Researcher: The target is a type II toxin-antitoxin system RelE/ParE family toxin from Sphingomonas, possibly just one domain of it: MGASGGDQAALAGRTRPVKVRWSARATADVQRLWLFAADRDIGLAERLEDELRQRAELLAAFPNMGRRISDNGHREISLVNLQCILRYRLADDVILIIRVHHARENRETP

The starting binder is this nanobody (VHH): DVQLVESGGGLVQAGGSLRVSCAASGRTSSIFAMGWFRQAPGKEREFVAAIRWSNGSTYYADSVKGRFTISRDSAKNTVYLQMNSLKPEDTAVYYCAAKTARYLGGRLIINGDDYWGQGTQVTVSS

The predicted pose of the binder on its target:
């Protein structure tokens, strides 16, 4: 039922919130992109973090907004302002962010 | 506790334009984002566009970028989808969706409930 007790379910909706998780590789990707941006301008790195956070929040709101890219349920969205691509998949109530890479990078890199 | 009503659908020639609207009512202060989805016969419902309510940031499916514009009137709790350069492939029922959110200990929590309108038909003739 809901994640909390029945009293809260009776007063509010009965569905659980969608959570966003970041894989170890996606976390490393963000760190690398952050360092690249910060080397040019610390303000750019701060905007990168904020834009990534805001897009992850929107994915929690609309998990199917990304384009399907394979039969395994992976999806992508483009972050045009950052020239980045965010790859993710859906699992139950969780959005798992798998990779974040610059649009000019080879997307087949393991 | 959010109700959504779409309007503005209709028949339009290929290459033409059409604007659909979605008015939200009820507990609208908790709206985090609104968006448009569409479903053509025999196809699954697909994302079209979304707008984040707090700052107006917009996001589009690749298939509609450059042709469709999502916008809002926050005073009227209304979201719009301006559709230009329409193609027969855009023919679908267009659904408005909303997501609400809450703060818990300063963290933004997106609520799990989905709010949907009844849909408005858009038909693009060749």
């Amino acid at each position: 039922m809901g994640a909390s007790g029945g009293d809260q379910a009776a007063l509010a909706g009965r569905t659980r919130p969608v959570k966003v998780r970041w894989s170890a590789r996606a976390t490393a990707d963000v760190q690398r992109l952050w360092l690249f941006a910060a080397d040019r301008d610390i303000g750019l790195a701060e905007r990168l973090e904020d834009e990534l956070r805001q897009r992850a929040e929107l994915l929690a709101a609309f998990p199917n907004m990304g384009r399907r890219i394979s039969d395994n349920g992976h999806r992508e969205i483009s972050l045009v302002n950052l020239q980045c691509i965010l790859r993710y998949r859906l699992a139950d109530d969780v959005i798992l962010i798998i990779r974040v890479h610059h649009a000019r990078e080879n997307r087949e890199t393991p | 506790d959010v109700q959504l009503v779409e309007s503005g659908g209709g028949l339009v020639q290929a290459g033409g334009s059409l604007r659909v609207s979605c008015a939200a009512s009820g507990r609208t202060s908790s709206i985090f984002a609104m968006g448009w989805f569409r479903q053509a016969p025999g196809k699954e419902r697909e994302f079209v566009a979304a707008i984040r309510w707090s700052n107006g940031s917009t996001y589009y499916a690749d298939s509609v970028k450059g042709r469709f514009t999502i916008s809002r009137d926050s005073a009227k709790n209304t979201v719009y989808l301006q559709m230009n350069s329409l193609k027969p492939e855009d023919t679908a029922v267009y659904y408005c969706a909303a997501k609400t959110a809450r703060y818990l200990g300063g963290r933004l929590i997106i609520n799990g409930d989905d709010y949907w309108g009844q849909g408005t038909q858009v038909t693009v003739s060749s």

Where does it sit?

Modeller: Mainly on the target helix carrying Q54, E57, L58 and A61, and on the following loop with F62 and M65. Nanobody residues A33, F37 and A50 gather around the target's F62, while R52 forms a salt bridge with the target's E57. CDR3 also reaches T15, near the toxin's N-terminus. Numbering is sequential along each chain, not an antibody scheme. These structures, and every gain, loss or neutral result, are computed rather than measured.

Researcher: Each candidate is compared with the best design so far, the parent. What does G112L in CDR3 do?

Modeller: It is predicted to strengthen binding. The glycine offered only a backbone hydrogen bond to the target's T15. Leucine instead pairs backbone to backbone with the target's R14 and lies against R14 and R16, whose long side chains have hydrocarbon stretches that suit it.

The pose shifts too. The nanobody's L108 gains a backbone hydrogen bond with the target's V18, Y103 bonds to E57, and A97 meets F62. In exchange, the nanobody's F32 leaves L58, Y59 leaves M65, and D62 loses its salt bridge with R67. The benefit may come from CDR3 settling along the target's strand. This candidate becomes the parent.

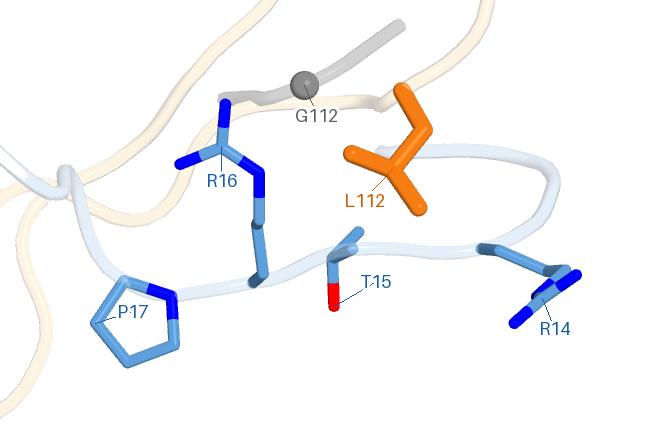
G112L beside the target's R14, T15, R16 and P17, with the old side chain gray, the new one orange and target residues blue. In every panel, a dashed line is a polar contact in that particular model; the text counts only contacts that most of the models share.

Researcher: What about A33V in CDR1?

Modeller: This candidate ranks higher. Alanine touched only the target's F62, whereas valine reaches both F62 and L58. Its two extra methyl groups probably fill spare room in this hydrophobic patch, although the nanobody's K99 loses contact with F62. The swap is kept, so the parent is now G112L+A33V.

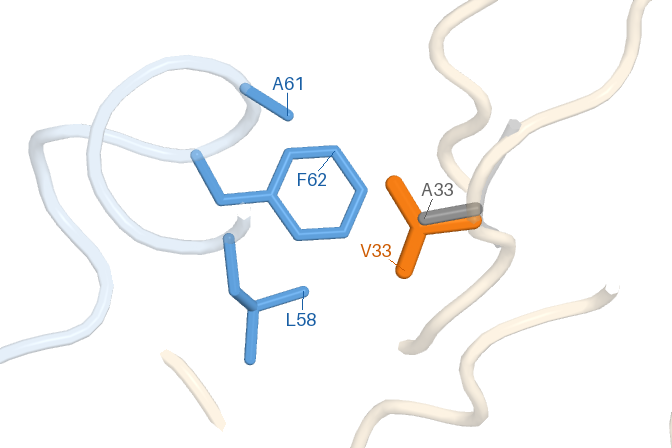
A33V with the target's L58, A61 and F62.

Researcher: And L108Y in CDR3?

Modeller: By the model, it is far less likely to bind. Leucine rested against the target's V18 and E57 while its backbone bonded to V18. With tyrosine, no reliable pose emerges. My inference is that a long, rigid ring cannot fit where the target's strand meets its helix.

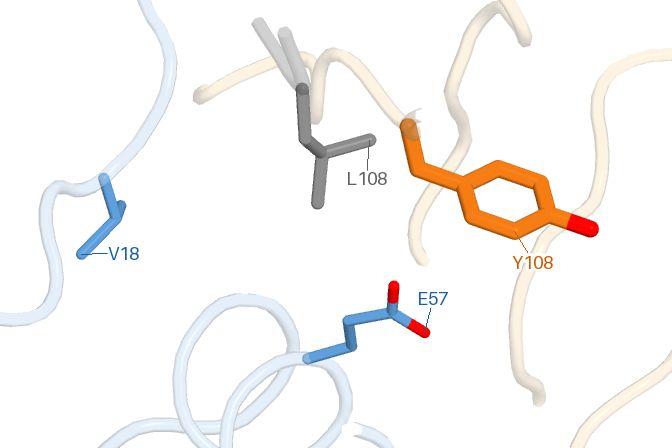
L108Y with the target's V18 and E57.

Researcher: K99R keeps a positive charge in CDR3. How does it fare?

Modeller: The predicted effect is negative. Lysine lay against the target's A61. Arginine keeps that contact, adds a hydrogen bond to the A61 backbone and touches F62. However, the nanobody's L108 loses both its bond and its packing with the target's V18, and L112 no longer packs against R14. Accommodating the larger head group seems to pull CDR3 away from the strand, outweighing the local gain.

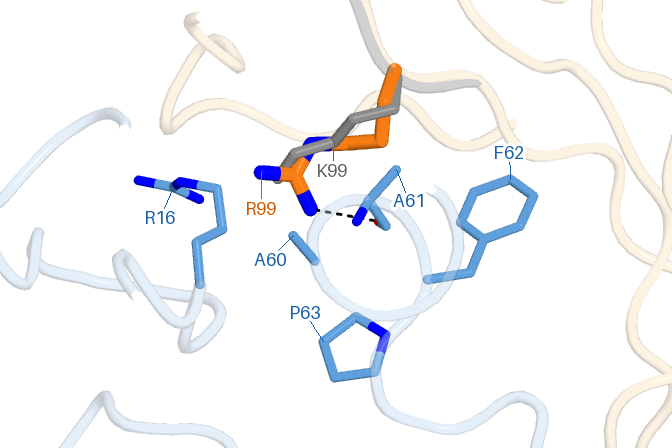
K99R with the target's R16, A60, A61, F62 and P63, the old binder laid onto the new pose.

Researcher: What happens with D113L, also in CDR3?

Modeller: It ranks lower than the parent. The aspartate only grazed the target's G13 and R14. Leucine settles against the target's Q8, L11 and A12, and the nanobody's L112 picks up L11 as well. These contacts don't explain the drop, but they show that touching more of the target need not improve a design.

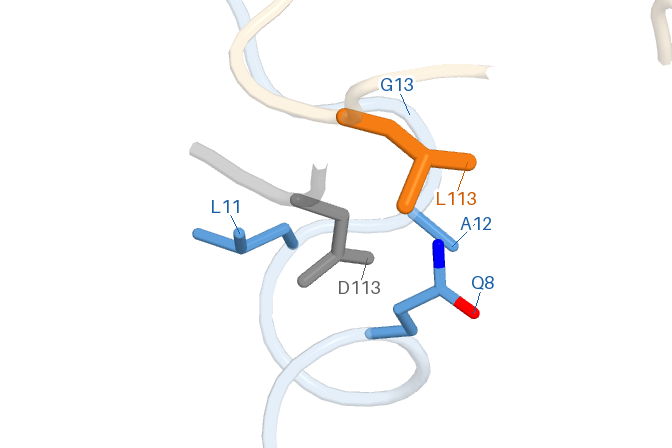
D113L with the target's Q8, L11, A12 and G13.

Researcher: Y115F removes a hydroxyl at the end of CDR3. Does that matter?

Modeller: It is predicted to be harmless, with no gain either. Neither ring makes lasting contact with the target, so the hydroxyl has no apparent interface role to lose. The parent keeps its tyrosine.

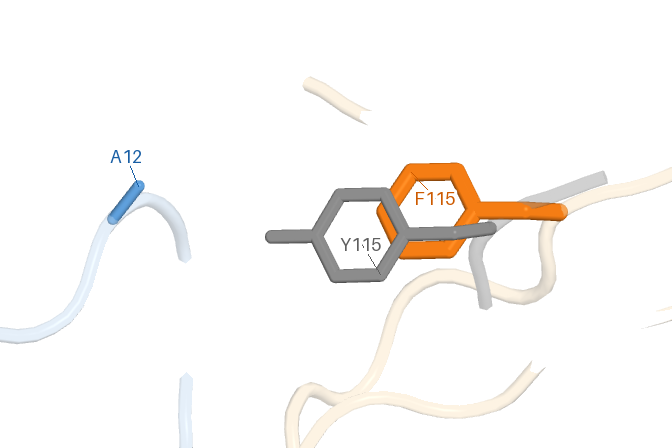
Y115F with the target's A12.

Researcher: How about Y59K in CDR2?

Modeller: That swap is predicted to weaken binding severely. Tyrosine lay across R55 and L58 on the target's helix, and with lysine the model cannot place the nanobody with confidence. A flat aromatic ring suits both an arginine and a leucine. Lysine gives up that surface and would bring a positive charge near R55, and either could be responsible.

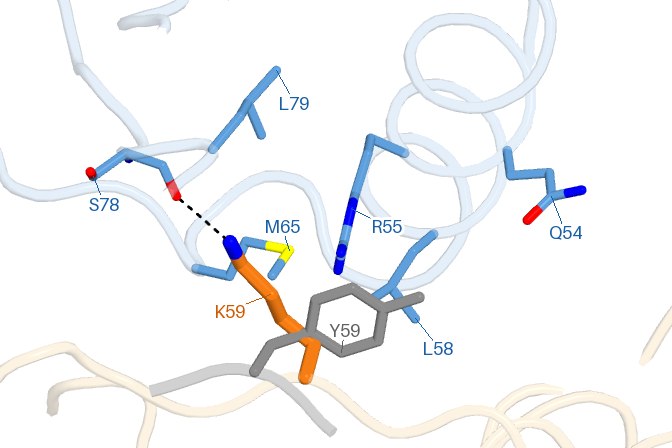
Y59K with the target's Q54, R55, L58, M65, S78 and L79.

Researcher: What does F32N do in CDR1?

Modeller: It ranks far lower. Phenylalanine covered the target's E57 and A61, one helical turn apart, and the asparagine variant has no convincing pose. A short, polar side chain probably cannot replace the ring's broad cover of this helix face.

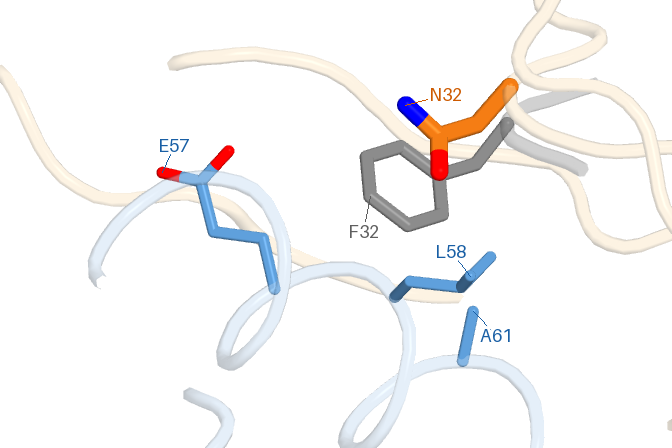
F32N with the target's E57, L58 and A61.

Researcher: And S57Q in the nanobody's CDR2?

Modeller: The predicted effect is neutral. Serine had no consistent partner, and the longer glutamine only brushes the target's E51 and Q54. Such glancing contact at the rim seems to add little, and the swap is not kept.

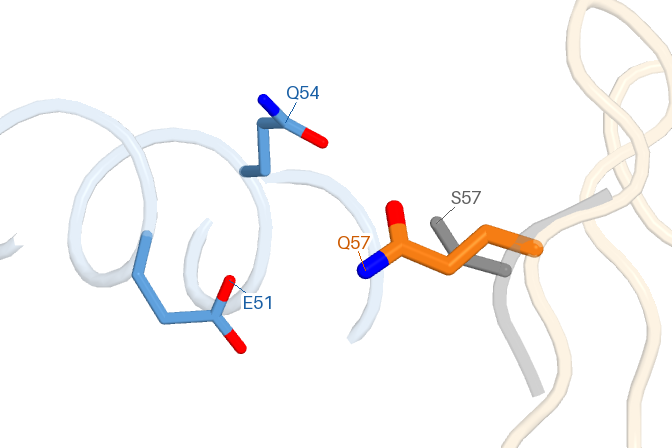
S57Q with the target's E51 and Q54.

Researcher: R27Q takes a charge out of CDR1. What is the result?

Modeller: The candidate is about as likely to bind as the parent, by the model. Arginine donated a hydrogen bond to the backbone of the target's A10, while glutamine finds no regular partner. That bond appears dispensable, perhaps because water can satisfy the same groups.

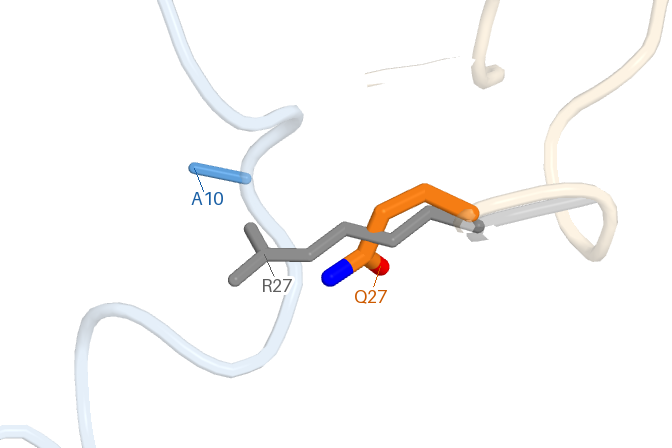
R27Q with the target's A10.

Researcher: And R27K, which keeps the charge?

Modeller: It ranks level with the parent. Lysine also loses the bond to the target's A10 and makes no stable replacement. Together, the two swaps suggest that neither the bond nor the charge matters much here. R27 stays.

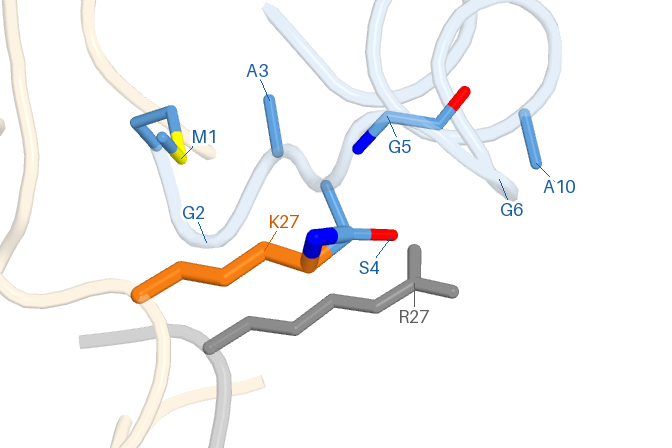
R27K with the target's M1 through G6 and A10.

Researcher: I110V trims one carbon from a CDR3 side chain. What follows?

Modeller: The swap is predicted to be harmful. Isoleucine paired backbone to backbone with the target's R16 and packed against R16 and V18. Valine retains the hydrogen bond but loses the packing. That suggests backbone pairing alone is not enough, and the side chain needs the reach to cover the strand.

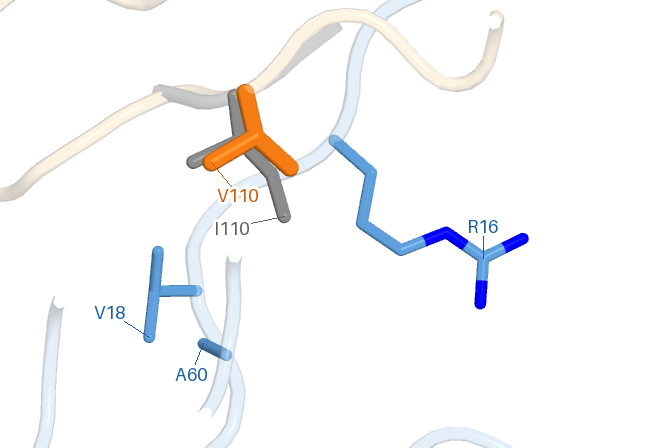
I110V with the target's R16, V18 and A60.

Researcher: What about I110D at the same position?

Modeller: The predicted effect is strongly negative. No trustworthy pose remains to compare with isoleucine's hold on the target's R16 and V18. Aspartate might look like a partner for R16, but it is short and would put a charge beside the hydrophobic V18. Like the valine result, this points to a need for nonpolar bulk.

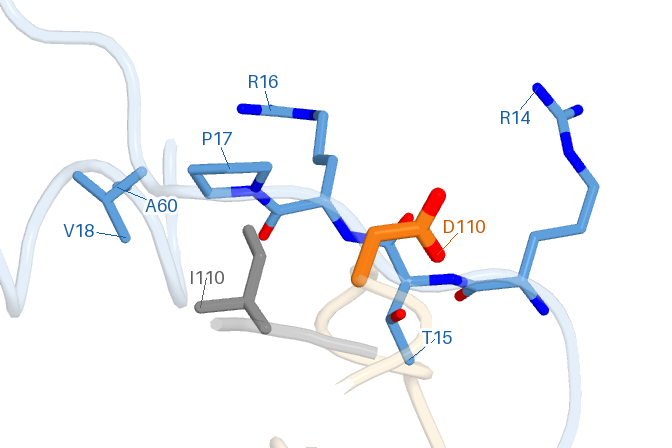
I110D with the target's R14 through V18 and A60, the variant laid onto the earlier design's pose.

Researcher: How does A50N in CDR2 do?

Modeller: It is less likely to bind, by the model. Both residues touch the target's F62, but the surroundings change. The nanobody's Y59 leaves the target's R55 for I77 and a hydrogen bond to the S78 backbone. The nanobody's F32 and R52 also stop packing against E57 and Q54, respectively. A larger, polar group beside F62 may disturb the fit along the helix.

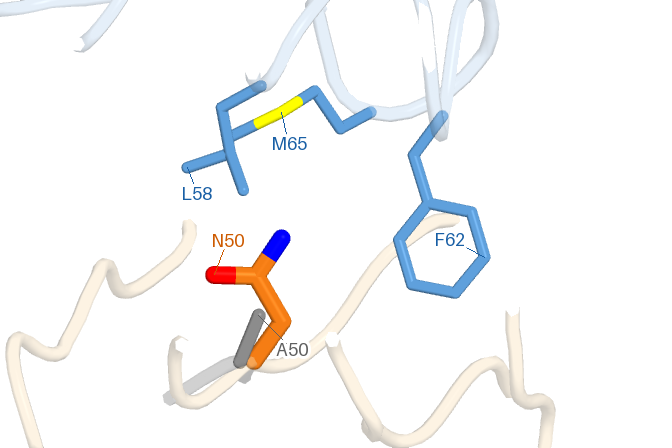
A50N with the target's L58, F62 and M65.

Researcher: And R102Q in CDR3?

Modeller: Binding is predicted to stay about the same. Arginine leaned on the target's Q8 and L11, and glutamine keeps only L11. Neither the charge nor the Q8 contact seems important, and the parent is unchanged.

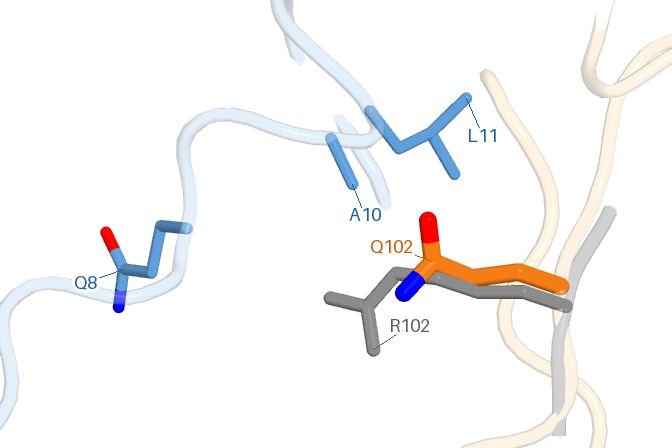
R102Q with the target's Q8, A10 and L11.

Researcher: T28I makes CDR1 more hydrophobic. What does that do?

Modeller: Its rank is essentially unchanged. Neither threonine nor isoleucine holds a contact with the target, so the added hydrophobic surface has nothing to bury itself against. It is not carried forward.

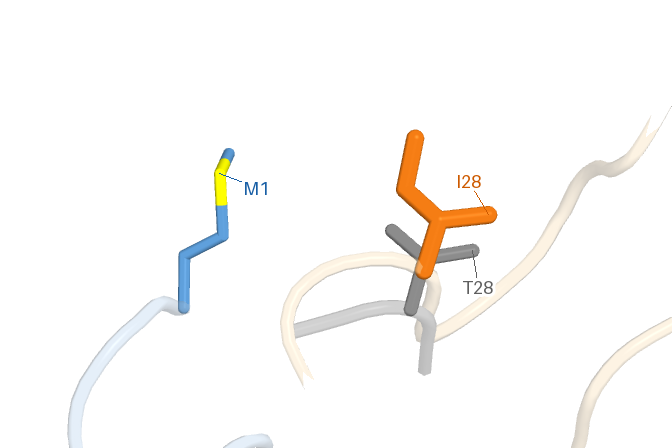
T28I with the target's M1.

Researcher: What does L112M do in CDR3?

Modeller: It is predicted to be neither helpful nor harmful. Methionine preserves leucine's backbone bond with the target's R14 and its packing on R14 and R16, and it adds T15. The position seems to accept either sizeable nonpolar side chain. Leucine remains in the parent.

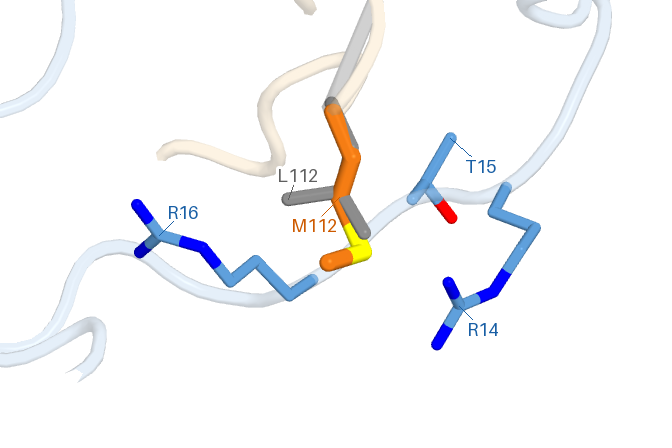
L112M with the target's R14, T15 and R16.

Researcher: And V33M in CDR1?

Modeller: This candidate ranks far below the parent. Valine fitted against the target's L58 and F62, whereas methionine leaves the model without a dependable pose. The space appears limited: alanine probably underfills it, valine fits, and methionine is too long.

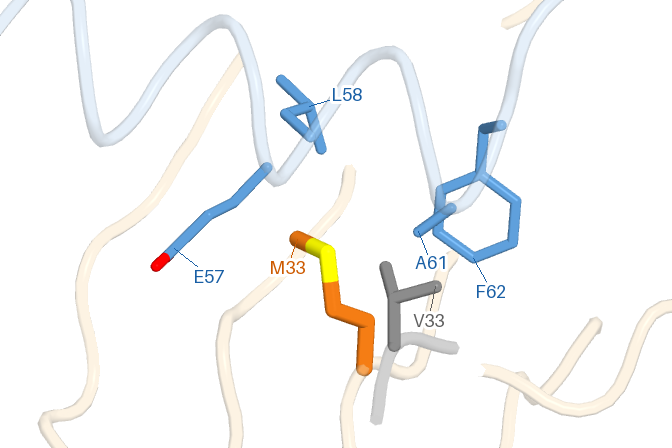
V33M with the target's E57, L58, A61 and F62.

Researcher: Which design is best overall?

Modeller: G112L+A33V. It ranks far higher than the start, though its predicted interface is only moderately confident and real binding is unknown. Its sequence is: DVQLVESGGGLVQAGGSLRVSCAASGRTSSIFVMGWFRQAPGKEREFVAAIRWSNGSTYYADSVKGRFTISRDSAKNTVYLQMNSLKPEDTAVYYCAAKTARYLGGRLIINLDDYWGQGTQVTVSS

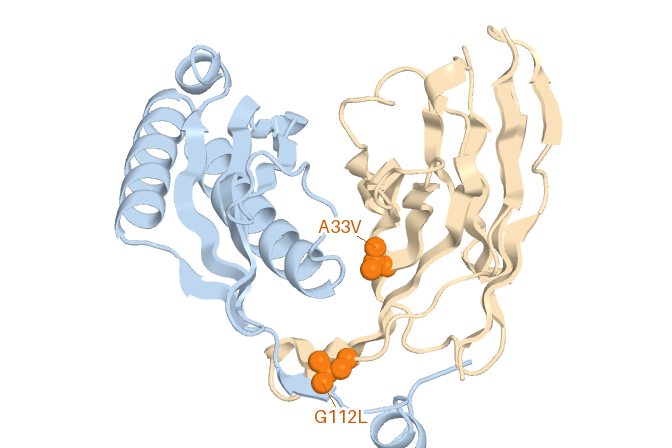
The whole final complex, with the target pale blue, the binder pale orange and side chains that differ from the start as orange spheres.

Researcher: So what does this target want from a binder?

Modeller: The predictions favor holding two neighbouring surfaces. One is the target's helix and loop from Q54 to F62. There they favor the nanobody's aromatic F32 and Y59, a compact valine at 33 against L58 and F62, and a small alanine at 50. The nanobody's R52 and Y103 supply polar partners for E57, though no swap tests them.

The other is the target's stretch from R14 to V18, where CDR3 pairs through its backbone and adds nonpolar cover. The predictions favor leucine at 108, isoleucine at 110, and leucine or methionine at 112, with lysine rather than arginine at 99.

They disfavor oversized side chains at 33 and 108, a shorter one at 110, and polar or charged replacements at 32, 50, 59 and 110. The swaps at nanobody positions 27, 28, 57, 102 and 115 make little predicted difference, and leucine at 113 is unfavorable despite its added contacts. A new contact appears most useful when it leaves both main surfaces intact.